# Mutating a minibinder against a bacterial PD(D/E)XK endonuclease domain-containing protein

The binder covers a surface where a tyrosine, a proline and an isoleucine lie among charged side chains. This surface belongs to the target, a bacterial PD(D/E)XK endonuclease domain-containing protein.

Target sequence: MAKRSGVLIGTAGVYFVASQLAAQGFHAAPTFGNAPSVDILVGLPDGSATLSIQVKTTIQALRTRGRGKDKYPHHYEWDVGEKSAKLNRSDLFFAFVDLRRAEEKMPDVFIVPSKVIFRSFDKPYFKSGIKRRWRWHPEIETVSQFKNNWRIPRDYLRTKAKL

Starting binder, 88 residues: SDDDDDRERDERLLDEIYRLLWRARRAHEAGDEREAGRLLRRALRLARDLTARALARVVIYSEEVIGEEYPALRRAIRTLRRMLRERS

Backbone model:
Amino acid sequence: MAKRSGVLIGTAGVYFVASQLAAQGFHAAPTFGNAPSVDILVGLPDGSATLSIQVKTTIQALRTRGRGKDKYPHHYEWDVGEKSAKLNRSDLFFAFVDLRRAEEKMPDVFIVPSKVIFRSFDKPYFKSGIKRRWRWHPEIETVSQFKNNWRIPRDYLRTKAKL
Amino acid sequence: SDDDDDRERDERLLDEIYRLLWRARRAHEAGDEREAGRLLRRALRLARDLTARALARVVIYSEEVIGEEYPALRRAIRTLRRMLRERS
Repeated sequence: MAKRSGVLIGTAGVYFVASQLAAQGFHAAPTFGNAPSVDILVGLPDGSATLSIQVKTTIQALRTRGRGKDKYPHHYEWDVGEKSAKLNRSDLFFAFVDLRRAEEKMPDVFIVPSKVIFRSFDKPYFKSGIKRRWRWHPEIETVSQFKNNWRIPRDYLRTKAKL
Repeated sequence: SDDDDDRERDERLLDEIYRLLWRARRAHEAGDEREAGRLLRRALRLARDLTARALARVVIYSEEVIGEEYPALRRAIRTLRRMLRERS
């Protein structure tokens, strides 16, 4: 059996997030690589406001601490990348997805304003001859507020729509 | 300072409690109910020594990572929630 490619994993994440957005009453249009730094354009049904989503997908977001049989899940981790980590736009959000156990349960989506991600990388980075990996590794309680929280994009769009 | 020592102690307790809860889940998955029960009781005892803020973190971890798949885990999470309510 061929290995599941990173392209297919990323594509699965984009389709899943778009489907969830549609189920929540948004227009959701994947860009399919035609727009820099944007995977999904999102809008209210009447077209009065839009936002952009960049999707970050992994097959194992939970990272462990400890050794051997003393290992336990400790924090989340997603690759963000240098370009994405430097984006700080009020109309840009990240959607983080973990496809682990997707065949057993519906994946969770974490909707995070780009400001939050930008600030998480705005700290000094220790250089020890190793290139910075630009990975977001938040504690479990940090991300719980973003889990399947469709109010985050909805509140933004309604504020921008005015009236 | 004393506040830094309290925070450091809470972090150590959190790590130990997380380890115990996860091991208890693994023991349930393996059908070892006696070991799972022992680990859960120890985790709950340690949780009594946490500040309210640290206990809230244990509740979130339990809900997000450990889950309520097994009745004993569900009961332990319920107990943790009660402990948090009593302190807040």

Binder helix 1 lies against target Y72 and P73, while helix 3 reaches target P73, E139, I140, E141 and K147. Residues belong to the binder unless marked as the target's. All structures and binding changes here are computed, and none is confirmed by measurement.

## Trial 1

Do R25Q and R57Q damage the starting interface?

Prediction: Yes, binding likely suffers greatly. R57 forms salt bridges with target E139 and E141, whereas neutral Q57 only hydrogen-bonds to and rests against the latter. R25Q removes a positive charge near target R101, but the lost salt bridges seem to outweigh any relief.

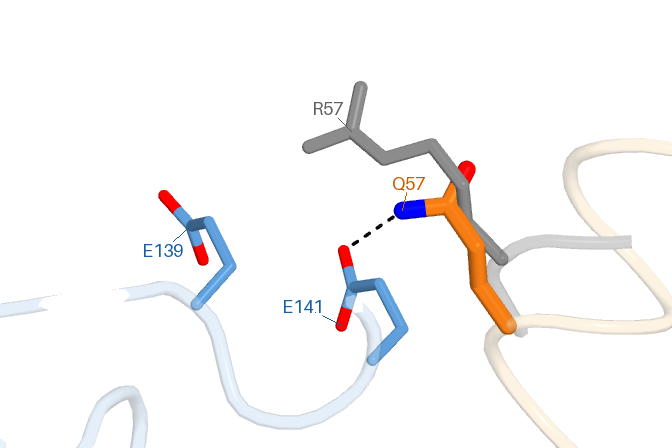
R57Q beside target E139 and E141, with the old side chain gray, the new one orange and target residues blue. In every panel, a dashed line is a polar contact in that particular model; a bond that most other predictions lack is treated as absent in the text.

## Trial 2

Are Y61L and E64P worth making?

Prediction: Probably not; binding is predicted to fall sharply. Y61 contacts target P73 and I140 and hydrogen-bonds to the proline's backbone, while E64 pairs with target K147. The variant cannot be placed reliably. Leucine lacks the hydroxyl, and proline may disrupt helix 3.

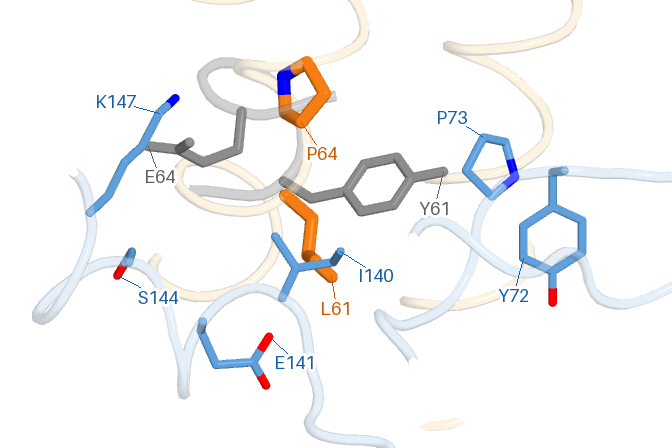
E64P and Y61L overlaid on the earlier pose, near target Y72, P73, I140 and K147.

## Trial 3

Do R19D and E64Y make this a weaker binder?

Prediction: Yes, much weaker. R19 lies against target D70 and Y72, so aspartate there may face repulsion, and tyrosine cannot replace E64's salt bridge to target K147. The new contacts themselves are uncertain.

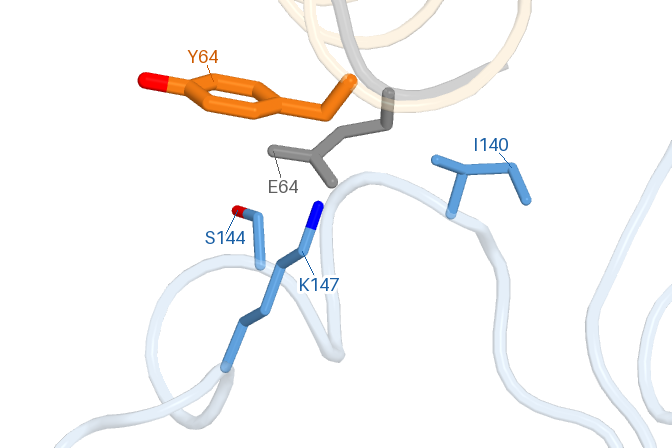
E64Y overlaid on the earlier pose, near target I140, S144 and K147.

## Trial 4

Are I60H and V65I expected to increase affinity?

Prediction: No; little change is expected. H60 keeps isoleucine's contact with target E141 and adds a hydrogen bond to target S144. I65 retains target P73 and I140 and also reaches target L62. R57 loses its salt bridge to target E141, perhaps offsetting these additions. Neither mutation is kept.

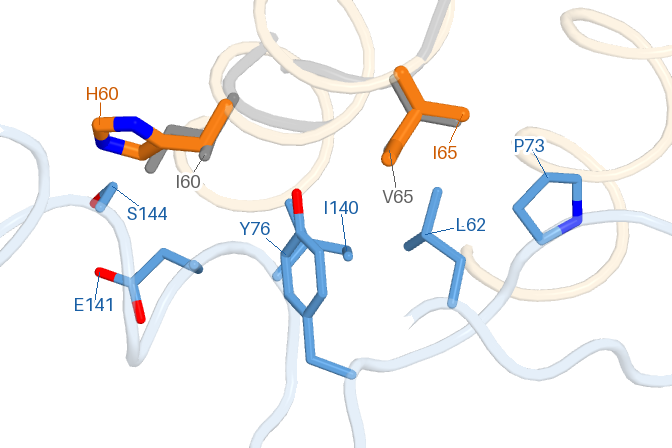
V65I and I60H among target L62, P73, I140, E141 and S144.

## Trial 5

Would Y61Q and E64L harm the interface?

Prediction: Yes, binding likely suffers badly. No dependable pose emerges, but glutamine gives up the ring that meets target P73 and I140, and leucine gives up the charge facing target K147. Either loss could matter.

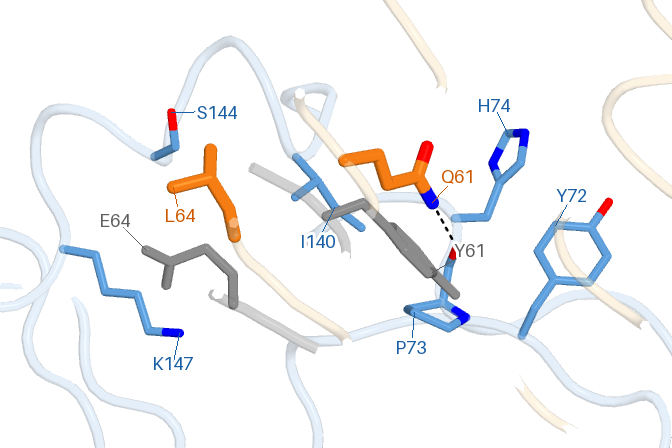
E64L and Y61Q near target Y72, P73, I140 and K147.

## Trial 6

Is it worth introducing D49G and A72M?

Prediction: Not for binding; no real change is expected. These positions, in helices 2 and 4, make no lasting target contact before or after. Y18 gains a hydrogen bond to target E141 without evident benefit, and the starting design stays.

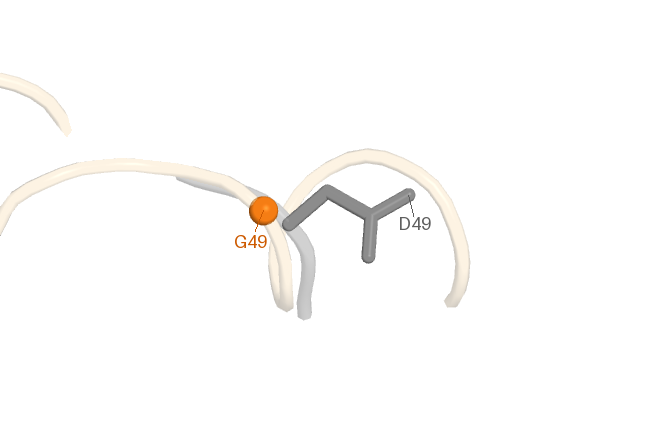
D49G, with no target residue close enough to draw.

## Trial 7

Do R23L and I60Y weaken binding?

Prediction: Yes, severely. R23 only grazes target K69 and D70, while I60 sits against target E141. Since histidine appears tolerated at position 60, the larger tyrosine may crowd the site, though the variant's placement is too uncertain to tell.

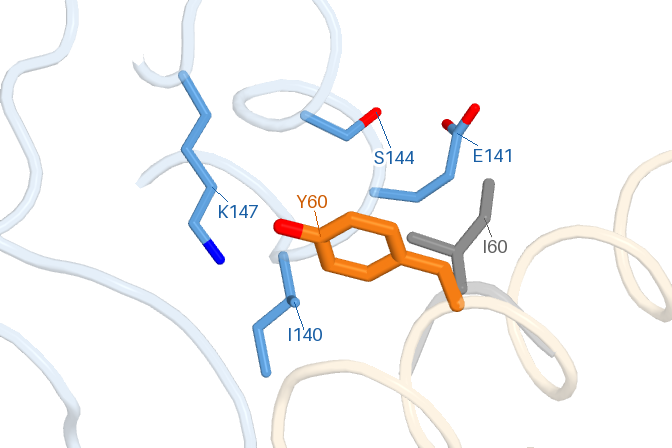
I60Y near target I140, E141, S144 and K147.

## Trial 8

Should R57H and I60Q raise affinity?

Prediction: No; a large decrease is expected. Both positions still touch target E141, and Q60 adds a hydrogen bond to target S144. Mostly neutral H57, however, loses the salt bridges to target E139 and E141, a plausible cause that echoes trial 1.

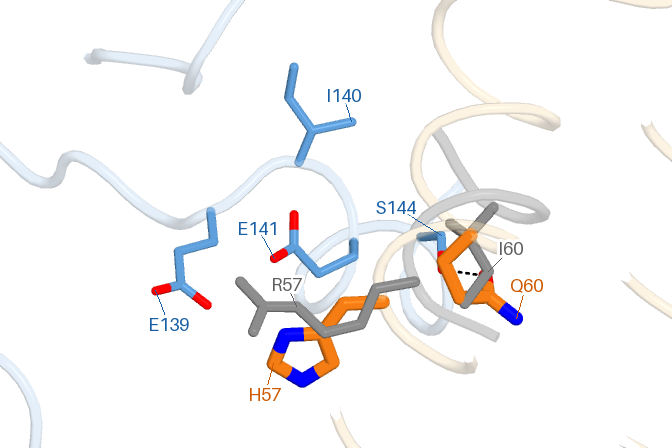
I60Q and R57H beside target E139, I140, E141 and S144.

## Trial 9

Do D15E and W22E damage the interface?

Prediction: Yes, binding likely drops steeply. D15 pairs with target R65 and hydrogen-bonds to target Y72, while W22 covers target Y72 and P73. The new contacts are unresolved, but trading a broad ring for a charge seems more disruptive than lengthening an acid.

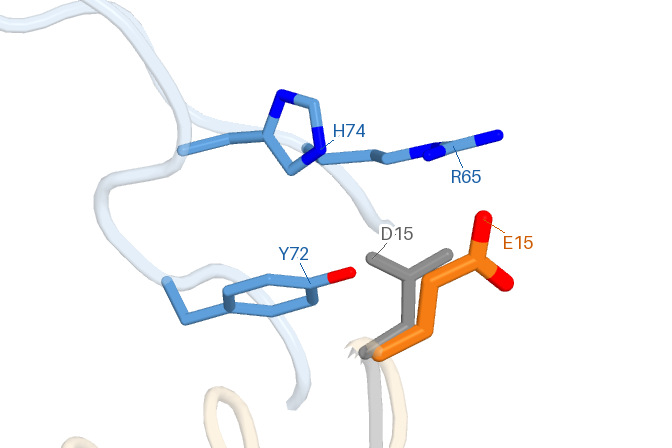
D15E overlaid on the earlier pose, near target R65, Y72 and H74.

## Trial 10

Are D15H and L73A worthwhile?

Prediction: Probably, yes. A gain in binding is predicted. H15 gives up the salt bridge to target R65, but keeps the hydrogen bond to target Y72 and now also packs against it. Y18 gains a hydrogen bond to target E141. Position 73, in helix 4, has no stable target contact either way, yet may contribute indirectly. Both mutations enter the best design so far.

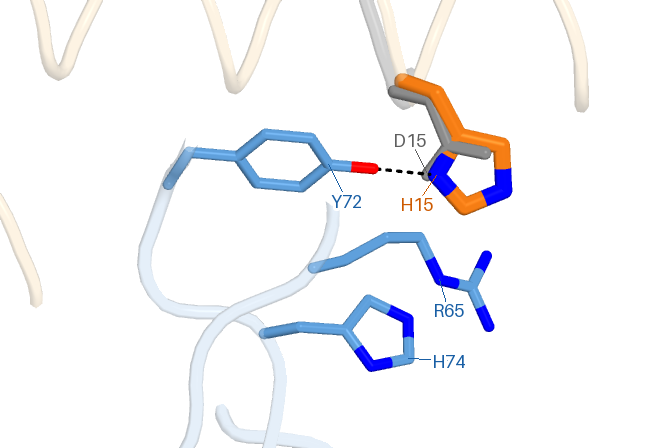
D15H beside target R65, Y72 and H74.

## Trial 11

Do D2G and A72Q weaken the best design so far?

Prediction: No, binding is essentially unchanged. Neither the old nor the new residues engage the target steadily, which probably explains why. Neither mutation is kept.

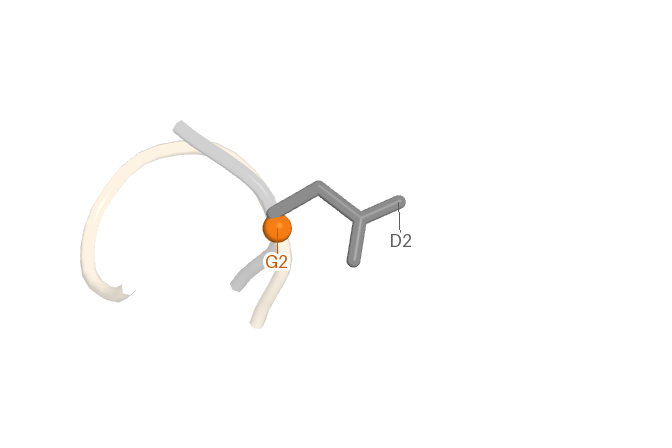
D2G, with no target residue near enough to show.

## Trial 12

Are H15Y and Y61L expected to increase affinity?

Prediction: No; a large decrease is expected, with no trustworthy pose. Tyrosine may fit against target Y72 less well than H15 does, and L61 cannot hydrogen-bond to the backbone of target P73. Suspicion again falls on losing Y61, though it has never changed alone.

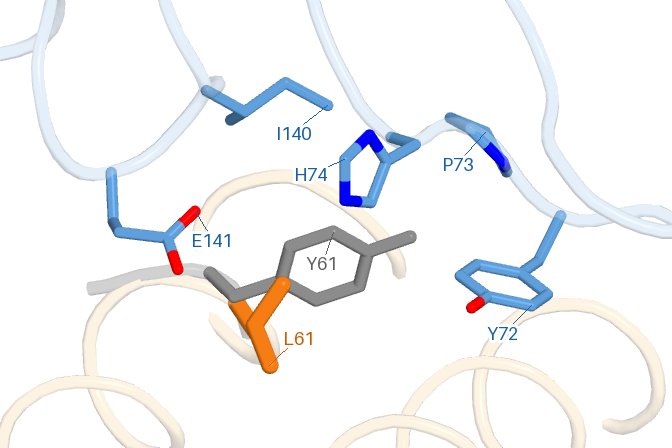
Y61L overlaid on the earlier pose, near target Y72, P73, I140 and E141.

## Trial 13

Would H15D and E68G harm the interface?

Prediction: No, binding likely holds. D15 trades packing against target Y72 for the salt bridge to target R65, keeping its hydrogen bond. Loop position 68 has no lasting target contact either way. This casts doubt on histidine as the sole source of trial 10's gain. The best design so far retains H15 and E68.

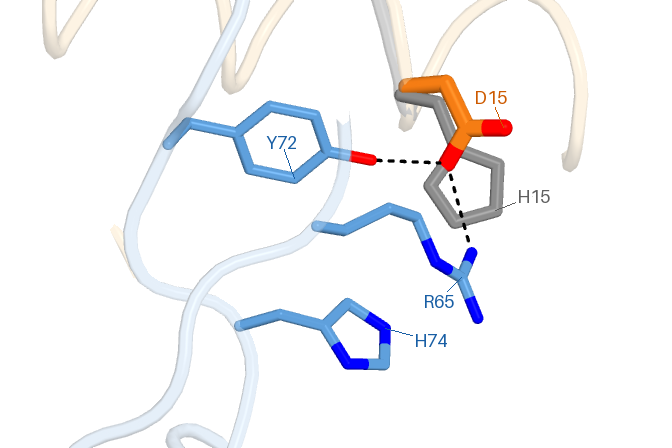
H15D beside target R65, Y72 and H74.

## Trial 14

Is the pair H15R and R57E worth adopting?

Prediction: Probably not; binding is predicted to fall heavily. The variant's position is unclear, but repulsion is plausible at both sites. E57 replaces the positive partner of target E139 and E141 with an acid, and R15 replaces a ring against target Y72 with a positive charge near target R65.

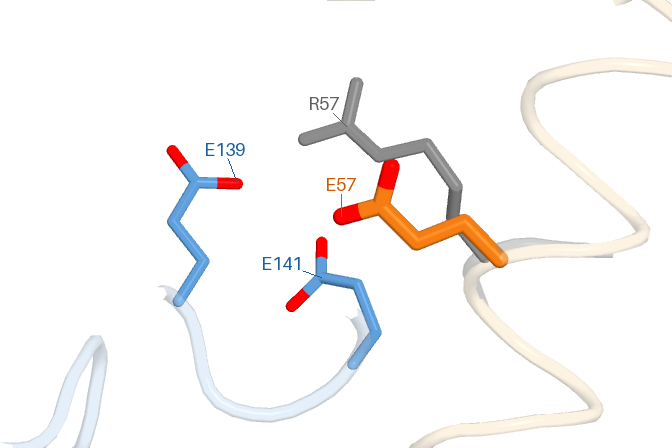
R57E overlaid on the earlier pose, beside target E139 and E141.

## Trial 15

Do L14K and E63R make this a weaker binder?

Prediction: No, a stronger one. Neither position, in helices 1 and 3, holds a target contact before or after. Elsewhere, Y18 now packs against target E141, R57 hydrogen-bonds to target T142, and E64 to target S144. The helices may settle differently, or added positive charge may suit the target's nearby acids. Both mutations are carried forward.

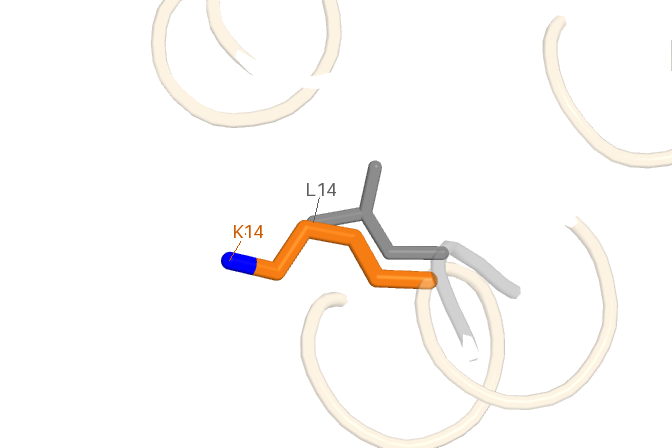
L14K, with no target residue within drawing range.

## Trial 16

Should Y18V and R57Y raise affinity?

Prediction: No; a steep decrease is expected. V18 still meets target Y72 but loses target E141. Y57 touches target E141 but lacks arginine's salt bridges and its hydrogen bond to target T142. Both may loosen the hold on this acidic patch.

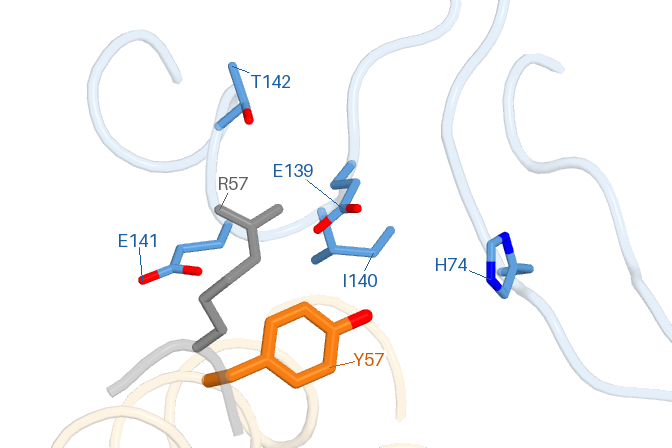
R57Y near target E139, I140, E141 and T142.

## Trial 17

Do R19H and R23E damage the interface?

Prediction: Yes, binding likely suffers. R19 by now forms a salt bridge with target D70. H19 still touches that residue, but loses the bridge and the contact with target Y72. Position 23 only brushes target K69 either way, so R19H seems the likelier cause.

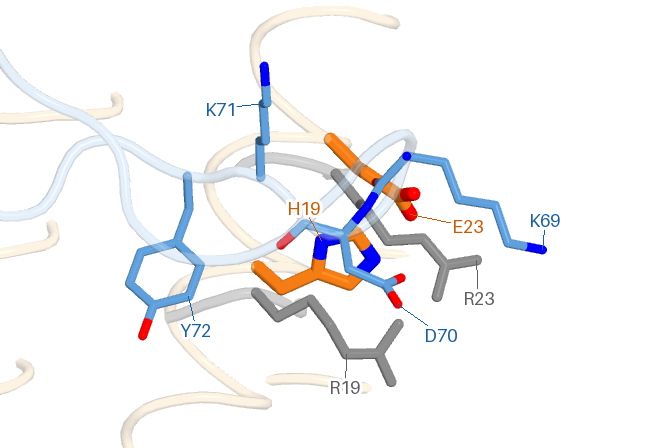
R19H and R23E near target K69, D70, K71 and Y72.

## The final design

The best design overall comes from trial 15 and carries L14K, D15H, E63R and L73A. It is predicted to bind far better than the start, with a confidently modelled interface.

Final sequence: SDDDDDRERDERLKHEIYRLLWRARRAHEAGDEREAGRLLRRALRLARDLTARALARVVIYSREVIGEEYPAARRAIRTLRRMLRERS

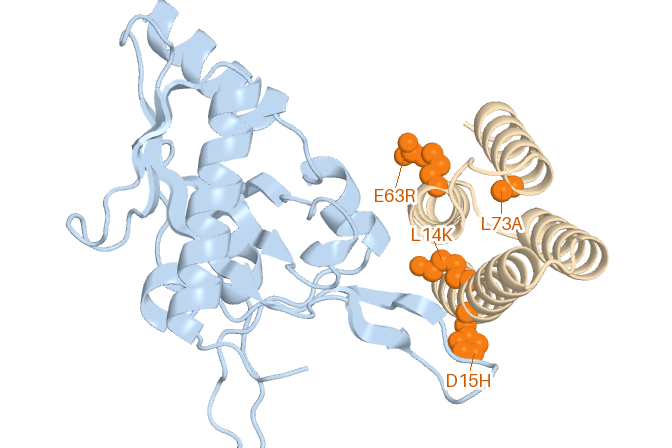
The final complex, with the target pale blue, the binder pale orange and side chains that differ from the start as orange spheres.

## What this target wants

Because the mutations come in pairs, preferences at single positions are inferences.

On helix 3, the predictions favor arginine at 57 for target E139 and E141, tyrosine at 61 for target P73 and I140, and glutamate at 64 for target S144 and K147. Positions 60 and 65 suit moderately sized side chains, with I60 and V65 faring about as well as H60 and I65.

On helix 1, they favor aromatic Y18 and W22 against target Y72, and arginine at 19 beside target D70. Position 15 accepts histidine or aspartate, both hydrogen-bonding to target Y72. Outside the direct contacts, K14 and R63 together are favored.

The predictions argue against a neutral or acidic residue at 57, an acid at 19, a bulky tyrosine at 60, removing the charge at 64, or giving up the rings at 18, 22 and 61.